# Reading a Nanobody Interface, Side Chain by Side Chain

A cysteine sits in a strand of the target site, among a methionine and several polar side chains. The target is a Hypervirulence associated protein TUDOR domain-containing protein from leotiomyceta, possibly just one domain of it, and the binder is a nanobody. Every structure and binding outcome here is computed, not measured.

Target sequence: MPQYKEGQNVRYKPVGGPDSNTPESTGCIMSVLTEPGTQAGRNVDASESRPRYEIENQNTGKTTTIYEENILGTV

Starting nanobody: QVQLVESGGGLVQAGGSLRLSCAASGSISSIFQMGWYRQAPGKERELVAAINIRSGRTYYADSVKGRFTISRDNAKNTVYLQMNSLKPEDTAVYYCAALDGRSTEYYWGQGTQVTVSS

A model of the two together, with the target as the first chain:
Amino acid sequence: MPQYKEGQNVRYKPVGGPDSNTPESTGCIMSVLTEPGTQAGRNVDASESRPRYEIENQNTGKTTTIYEENILGTV
Amino acid sequence: QVQLVESGGGLVQAGGSLRLSCAASGSISSIFQMGWYRQAPGKERELVAAINIRSGRTYYADSVKGRFTISRDNAKNTVYLQMNSLKPEDTAVYYCAALDGRSTEYYWGQGTQVTVSS
């Protein structure tokens, strides 16, 4: 089940796992998928147990898609 | 620093409409998102609607979709919440919020009471 909703602002890692050295980013959740679909111009897999999030970076405006484990918490 | 000044709350009958306004001033060039939250007695503050300043993209709580519309007047640095088809369940203090994209700090208005009577 998704822990986050559209419009929430979150800290996240856009690449690598949650424990990677990738710097944190912050941004706004644009969409949530609980089944396969399209996010950030890509076909992605998703399920209720592994939801996927489309996020707009608050500094750059770039859109990415990540799994919930890459979201570190709400702002 | 960012100052938010809200207006437009009040008492209205169910089925009625209200328009809330929030004027932003101060160091606003790095604001990423503005929006409205509400808090009813005994409940947590919840997001009602938000607009991302750069993209113009809007977001709504499920409970208000189709009834409320958030909009922004770029010339006045003002966001509005048009609330139509109001229900007693919409009764709450409504807070304007702004999220600074550089500091990741929230700024809050003073709150405006909206009361919807049957």

Numbering is sequential along each chain, with no antibody scheme. Each step alters the nanobody's parent sequence, meaning the best design so far.

## Step 1

In CDR2, Asn52 touches target Cys28 and hydrogen-bonds to Glu56, while Arg54 bonds to the backbone of target Asn59 and Thr60. What is the verdict on Asn52Tyr with Arg54Thr?

Severely detrimental, by prediction. No reliable bound structure emerges. Tyrosine may be too bulky here, but the pairing obscures the cause.

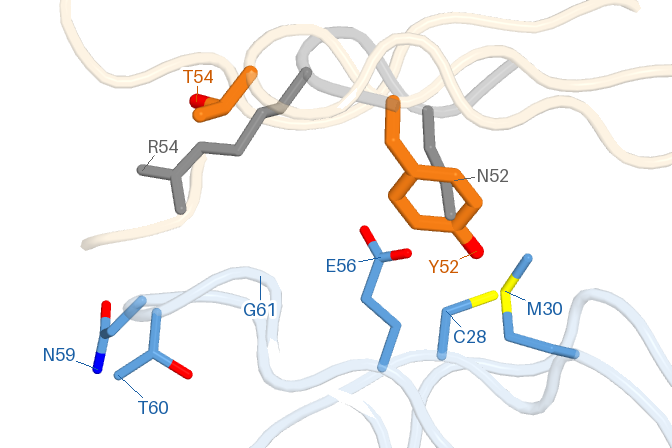
Asn52Tyr and Arg54Thr near target Cys28, Glu56 and Asn59, with old side chains gray, new ones orange and target residues blue. The close-ups each come from a single predicted structure, whose polar contacts are dashed; a bond that most other predictions lack is treated as absent in the text.

## Step 2

Phe32 in CDR1 rests against target Cys28, Glu56 and Gln58, and Leu99 in CDR3 against Asn9. Does Phe32Thr with Leu99Phe enhance affinity, reduce it or leave it alone?

Predicted affinity rises, and this becomes the parent sequence. Thr32 hydrogen-bonds to target Gln58, while Phe99 spans Asn9, Thr26, Gln58 and Val75. The ring's wider coverage plausibly helps, though neither substitution is tested alone.

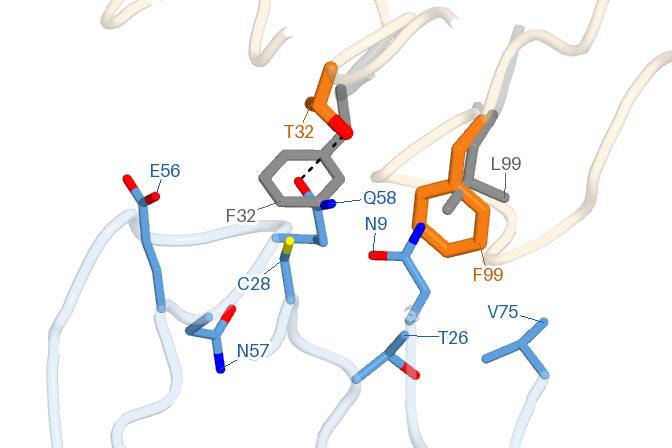
Leu99Phe and Phe32Thr with target Asn9, Thr26, Gln58 and Val75.

## Step 3

Arg57 in CDR2 lies against target Met30 and bonds to its backbone. Tyr106 in CDR3 bonds to target Asn9 and touches Val75. Would Arg57Gln with Tyr106Leu strengthen the grip?

No, the modelled grip weakens sharply, leaving no trustworthy pose. Losing either arginine's charge and reach or tyrosine's hydroxyl could be responsible.

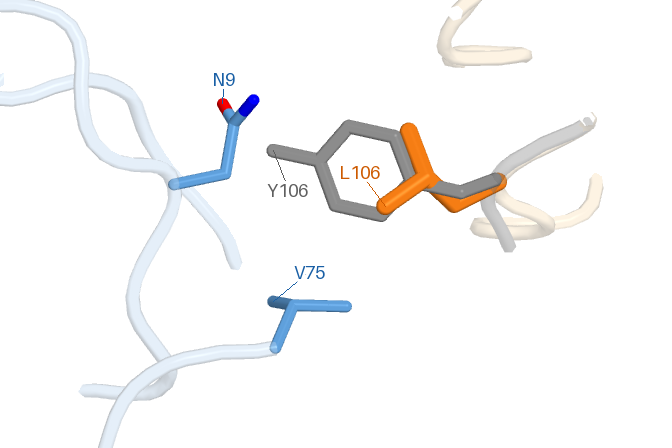
Tyr106Leu, laid onto the earlier design's pose, beside target Asn9 and Val75.

## Step 4

Tyr59 in CDR2 covers target Glu6, Gly7, Cys28 and Met30. What does Tyr59Ile do to engagement?

Predicted engagement is stronger, and the substitution is kept. Ile59 meets the same target residues except Cys28, and binder Ser55 regains a hydrogen bond to target Glu56. A compact hydrophobic group may let the loop settle better.

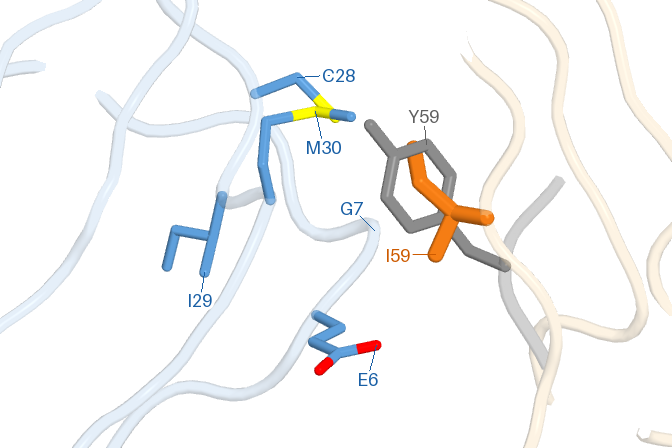
Tyr59Ile beside target Glu6, Gly7, Cys28 and Met30.

## Step 5

Ile59 contacts target Glu6, Gly7 and Met30, while Thr104 in CDR3 touches Thr26. What is the verdict on Ile59Val with Thr104Val?

Neutral in the prediction, so the parent sequence stays. Val59 retains target Gly7 and Met30, and Val104 leans toward Val75. Both positions seem to accept a small branched side chain.

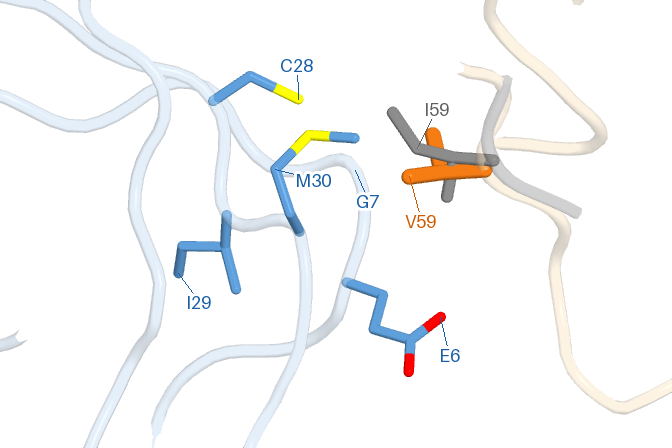
Ile59Val beside target Glu6, Gly7 and Met30.

## Step 6

Asn52 touches and hydrogen-bonds to target Glu56, and Ile59 lies over Glu6, Gly7 and Met30. How would you classify Asn52His with Ile59His?

Strongly affinity-reducing, as computed, with no dependable docking. Rigid, polar rings may fit poorly around target Met30, although either histidine could be the problem.

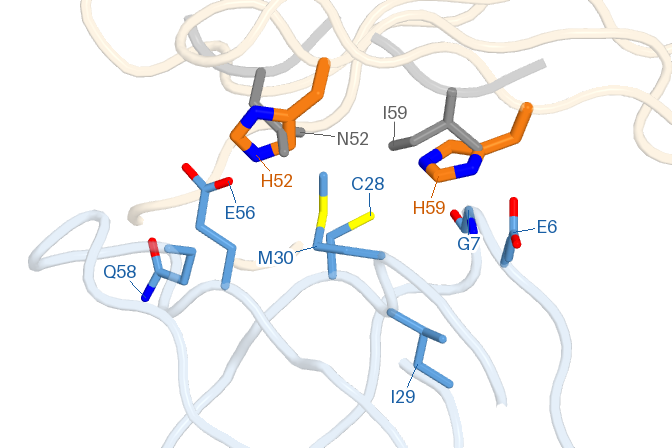
Ile59His and Asn52His around target Gly7, Met30 and Glu56.

## Step 7

Thr32 touches target Gln58 and hydrogen-bonds to it. Would Thr32Arg tighten the hold?

No, predicted binding stays roughly level, and threonine remains. Arg32 lies against target Gln58 and bonds to its backbone, while binder Asn52 trades its Glu56 bond for contact with Cys28. These exchanges may cancel out.

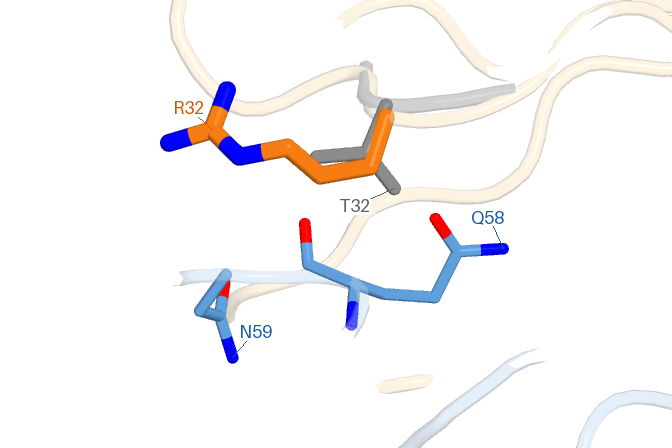
Thr32Arg beside target Gln58 and Asn59.

## Step 8

Thr32 still engages target Gln58, and Thr104 touches Thr26. What follows from Thr32Phe with Thr104Leu?

Probably no change in predicted engagement, so neither is adopted. Phe32 meets target Gly27, Cys28 and Gln58, and Leu104 meets Thr26, but binder Phe99 loses Thr26 and Gln58. Position 32 appears permissive, hinting that Phe99 mattered more in step 2.

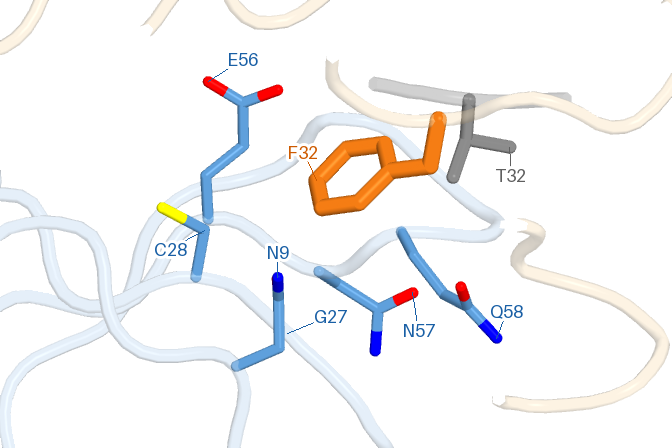
Thr32Phe against target Gly27, Cys28 and Gln58.

## Step 9

Arg54 hydrogen-bonds to the backbone of target Asn59, and Ser55 to Glu56. What is the verdict on Arg54Ser with Ser55Asp?

Highly detrimental in the model, which finds no convincing complex. Aspartate would put a negative charge beside target Glu56, so repulsion is plausible, though the lost arginine may contribute.

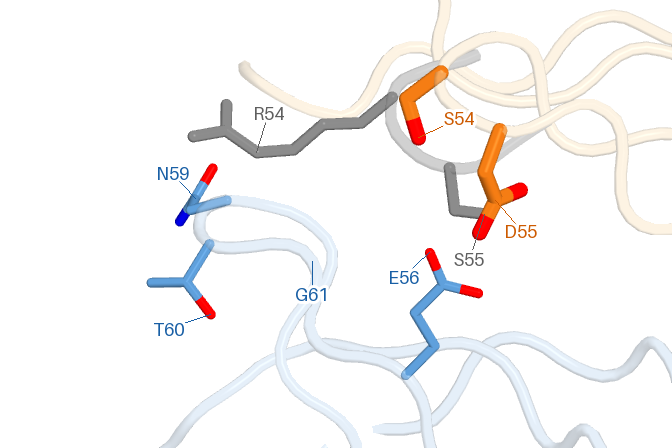
Arg54Ser and Ser55Asp near target Glu56, Asn59 and Thr60.

## Step 10

Ser55 bonds to target Glu56, and Thr104 rests on Thr26. Is Ser55Pro with Thr104Arg enhancing, reducing or neutral?

It greatly reduces predicted affinity. Arg104 gains a salt bridge to target Glu24 and a hydrogen bond to Thr26, but Pro55 merely touches Glu56. Proline cannot donate a hydrogen bond and constrains the loop, which may outweigh those gains.

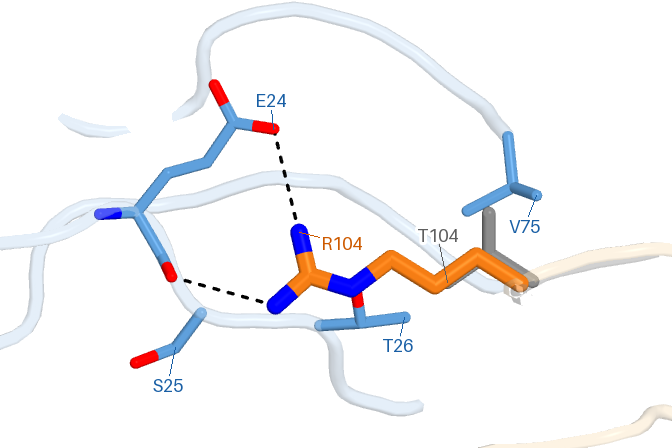
Thr104Arg beside target Glu24 and Thr26.

## Step 11

Ser55 offers its hydroxyl to target Glu56. Would Ser55Asn strengthen the grip?

No, the predicted grip is weaker. Asn55 keeps the hydrogen bond, but binder Asn52 no longer fits snugly against target Glu56. Size therefore seems to matter alongside bonding ability.

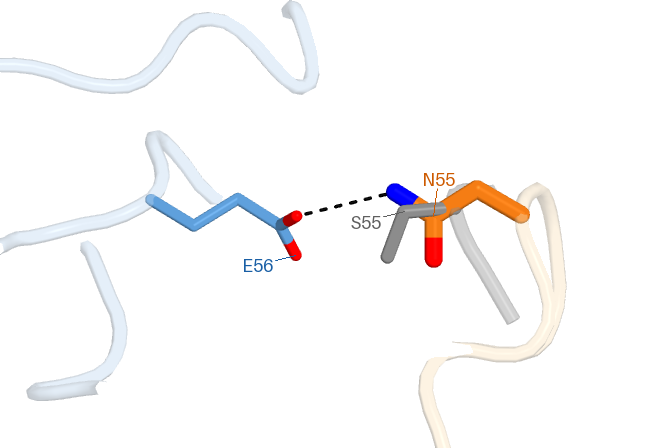
Ser55Asn facing target Glu56.

## Step 12

Ser55 bonds to target Glu56, while Phe99 covers Asn9, Thr26, Gln58 and Val75. What do you expect from Ser55His with Phe99His?

Much weaker predicted engagement, without a credible bound arrangement. Histidine is larger than serine and more polar than phenylalanine, and either difference might hurt.

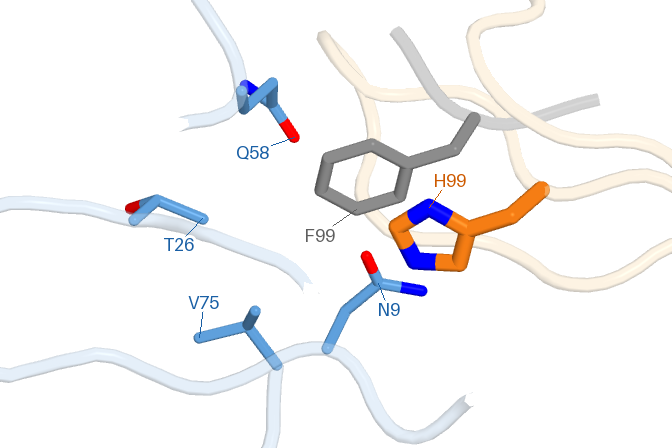
Phe99His among target Asn9, Thr26, Gln58 and Val75.

## Step 13

Thr104 sits against target Thr26. What is the verdict on Thr104Phe?

Detrimental, according to the prediction. Phe104 reaches both target Thr26 and Val75, so the contacts do not explain the decline. Perhaps the ring crowds a patch that binder Phe99 already occupies.

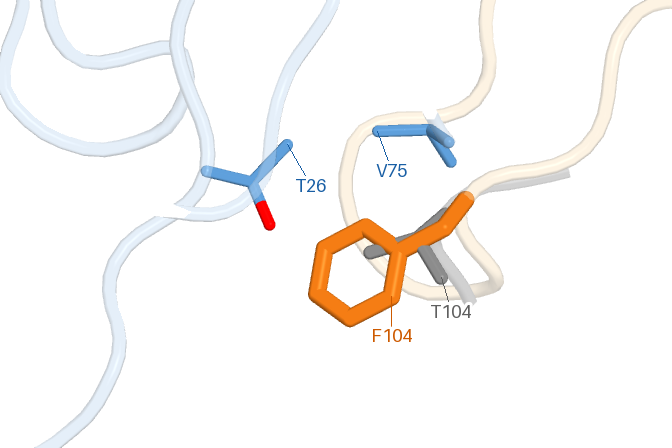
Thr104Phe beside target Thr26 and Val75.

## Step 14

Arg54 hydrogen-bonds to the backbone of target Asn59. How would you classify Arg54Thr alone?

Neutral for predicted affinity, and arginine stays. Thr54 only grazes target Gln58, Thr60 and Gly61, so the bond appears dispensable. This points toward Asn52Tyr as the trouble in step 1, although the parent sequence differed then.

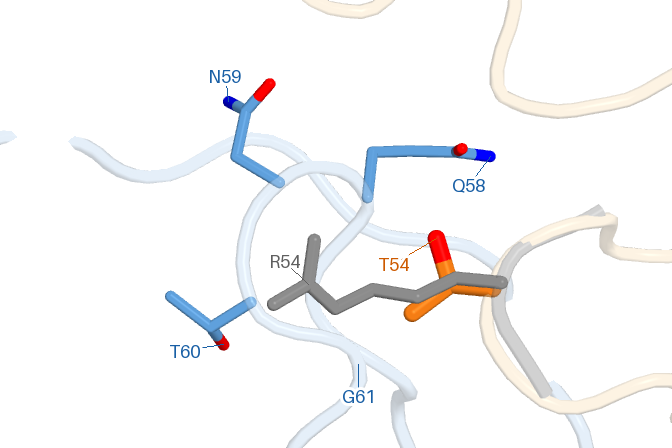
Arg54Thr near target Gln58, Asn59, Thr60 and Gly61.

## Step 15

In CDR3, the backbone of Gly101 bonds to target Asn59, which Arg102 just brushes. Would Gly101Glu with Arg102Leu improve the hold?

No, modelled binding falls steeply, and the nanobody cannot be placed with confidence. Glutamate may crowd this close approach, or the shift toward negative charge may suit a glutamate-rich site poorly.

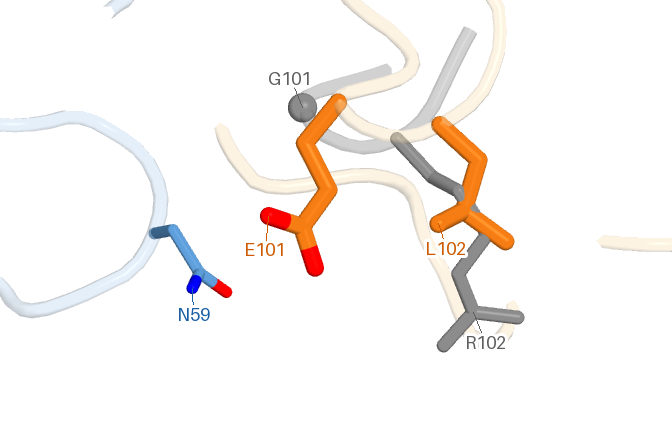
Gly101Glu and Arg102Leu near target Asn59.

## Step 16

Arg57 now lies along target Met30 and forms a salt bridge with Glu54. What is the consequence of Arg57Phe?

Predicted engagement is far weaker, with no reliable pose. A ring could touch methionine but cannot pair with glutamate. Together with step 3, this suggests that the position needs a long, positively charged side chain.

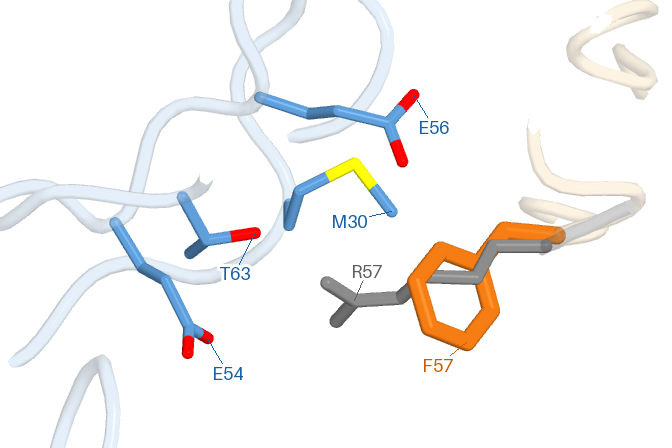
Arg57Phe near target Met30, Glu54 and Glu56.

## Step 17

Phe99 spreads across target Asn9, Thr26, Gln58 and Val75. What is the verdict on Phe99Tyr?

Very detrimental, as modelled. Tyr99 retains only target Asn9 and Val75, while binder Thr32 loses Gln58 and binder Thr104 loses Thr26. The added hydroxyl probably lacks room or a partner, displacing the ring and its neighbors.

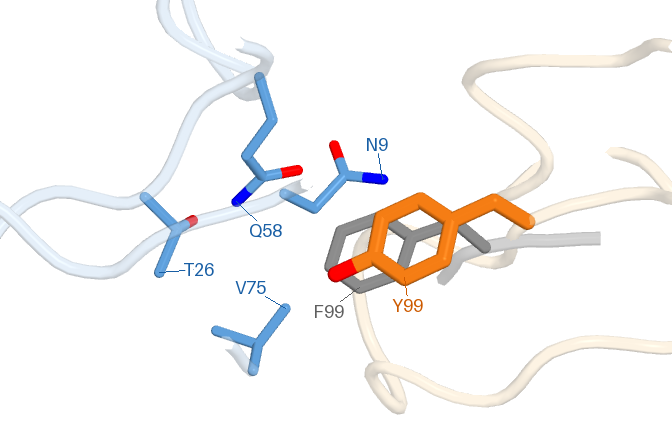
Phe99Tyr among target Asn9, Thr26, Gln58 and Val75.

## Step 18

Asn52 bonds to target Glu56, and Phe99 covers the patch from Asn9 to Val75. Does Asn52Arg with Phe99Gln raise affinity, lower it or neither?

Predicted affinity drops heavily, and no plausible complex forms. Arginine may be too large despite complementing target Glu56 in charge, and glutamine gives up the flat hydrophobic face. Their effects cannot be separated.

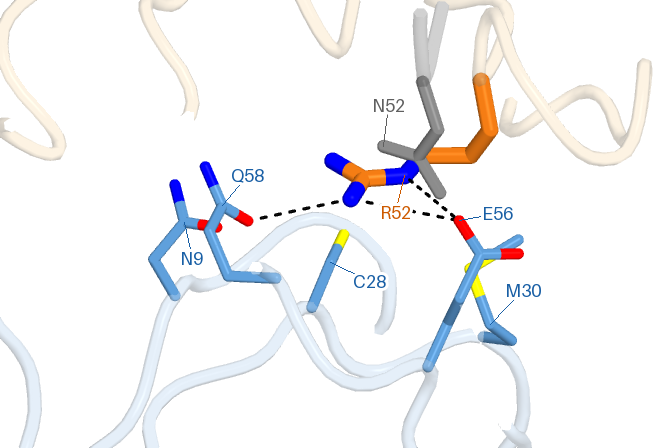
Asn52Arg near target Cys28, Met30 and Glu56.

## Step 19

Asn52 touches and bonds to target Glu56, while Gly101 bonds through its backbone to Asn59. Would Asn52Val with Gly101Ser strengthen the grip?

Yes, predicted binding strengthens, and both are carried forward. Val52 gives up the hydrogen bond but nestles against target Cys28, Met30 and Glu56. Ser101 touches target Gln58 and bonds to Asn59, and binder Gln33 gains bonds to Gln58 and the Gly7 backbone. Valine plausibly suits the nonpolar, sulfur-containing pair, though serine may share the credit.

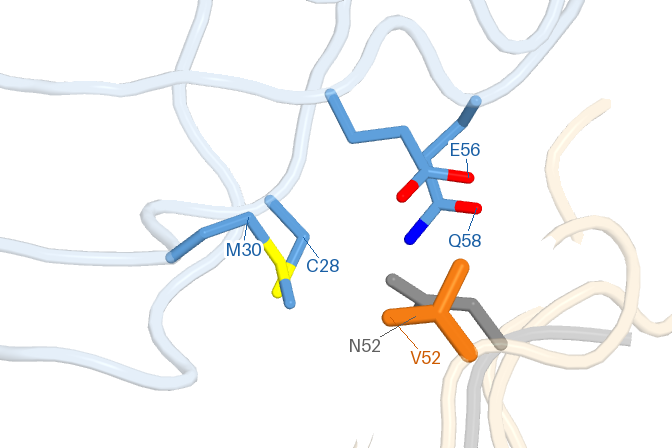
Asn52Val against target Cys28, Met30 and Glu56.

## What this target wants

The best design comes from step 19 and carries Phe32Thr, Asn52Val, Tyr59Ile, Leu99Phe and Gly101Ser. Its predicted binding is far better than the starting nanobody's, with moderate confidence in the modelled interface.

Final nanobody: QVQLVESGGGLVQAGGSLRLSCAASGSISSITQMGWYRQAPGKERELVAAIVIRSGRTIYADSVKGRFTISRDNAKNTVYLQMNSLKPEDTAVYYCAAFDSRSTEYYWGQGTQVTVSS

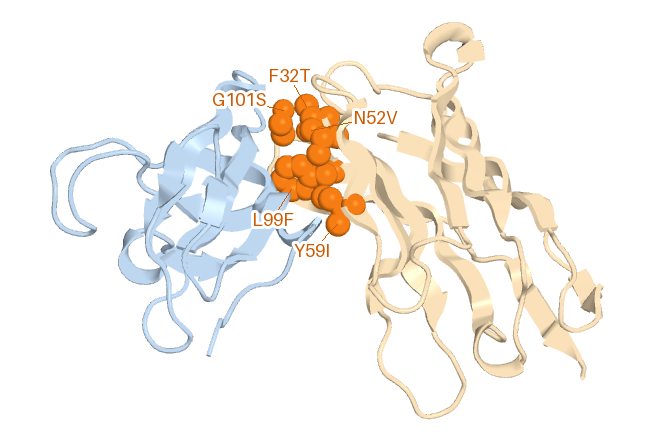
The final complex, with the target pale blue, the binder pale orange and side chains that differ from the start as orange spheres.

The predictions favor compact hydrophobic side chains at binder positions 52 and 59, around target Cys28 and Met30. Beside them, they favor Arg57 pairing with target Glu54 and a small hydrogen-bond donor, Ser55, facing Glu56.

In CDR3, they favor Phe99 over target Asn9, Thr26, Gln58 and Val75, with a small residue at 101 to reach Asn59. Binder Gln33 and Tyr106 both bond to target Asn9, though neither is varied alone. Binder positions 32 and 54 seem more forgiving, and 104 appears to tolerate modest aliphatic groups.

The predictions argue against tyrosine at 99, phenylalanine at 57 or 104, and even asparagine's extra size at 55. Bulk at 52, other polar groups at 99 and acids at 55 or 101 also look risky, though that evidence comes from paired substitutions.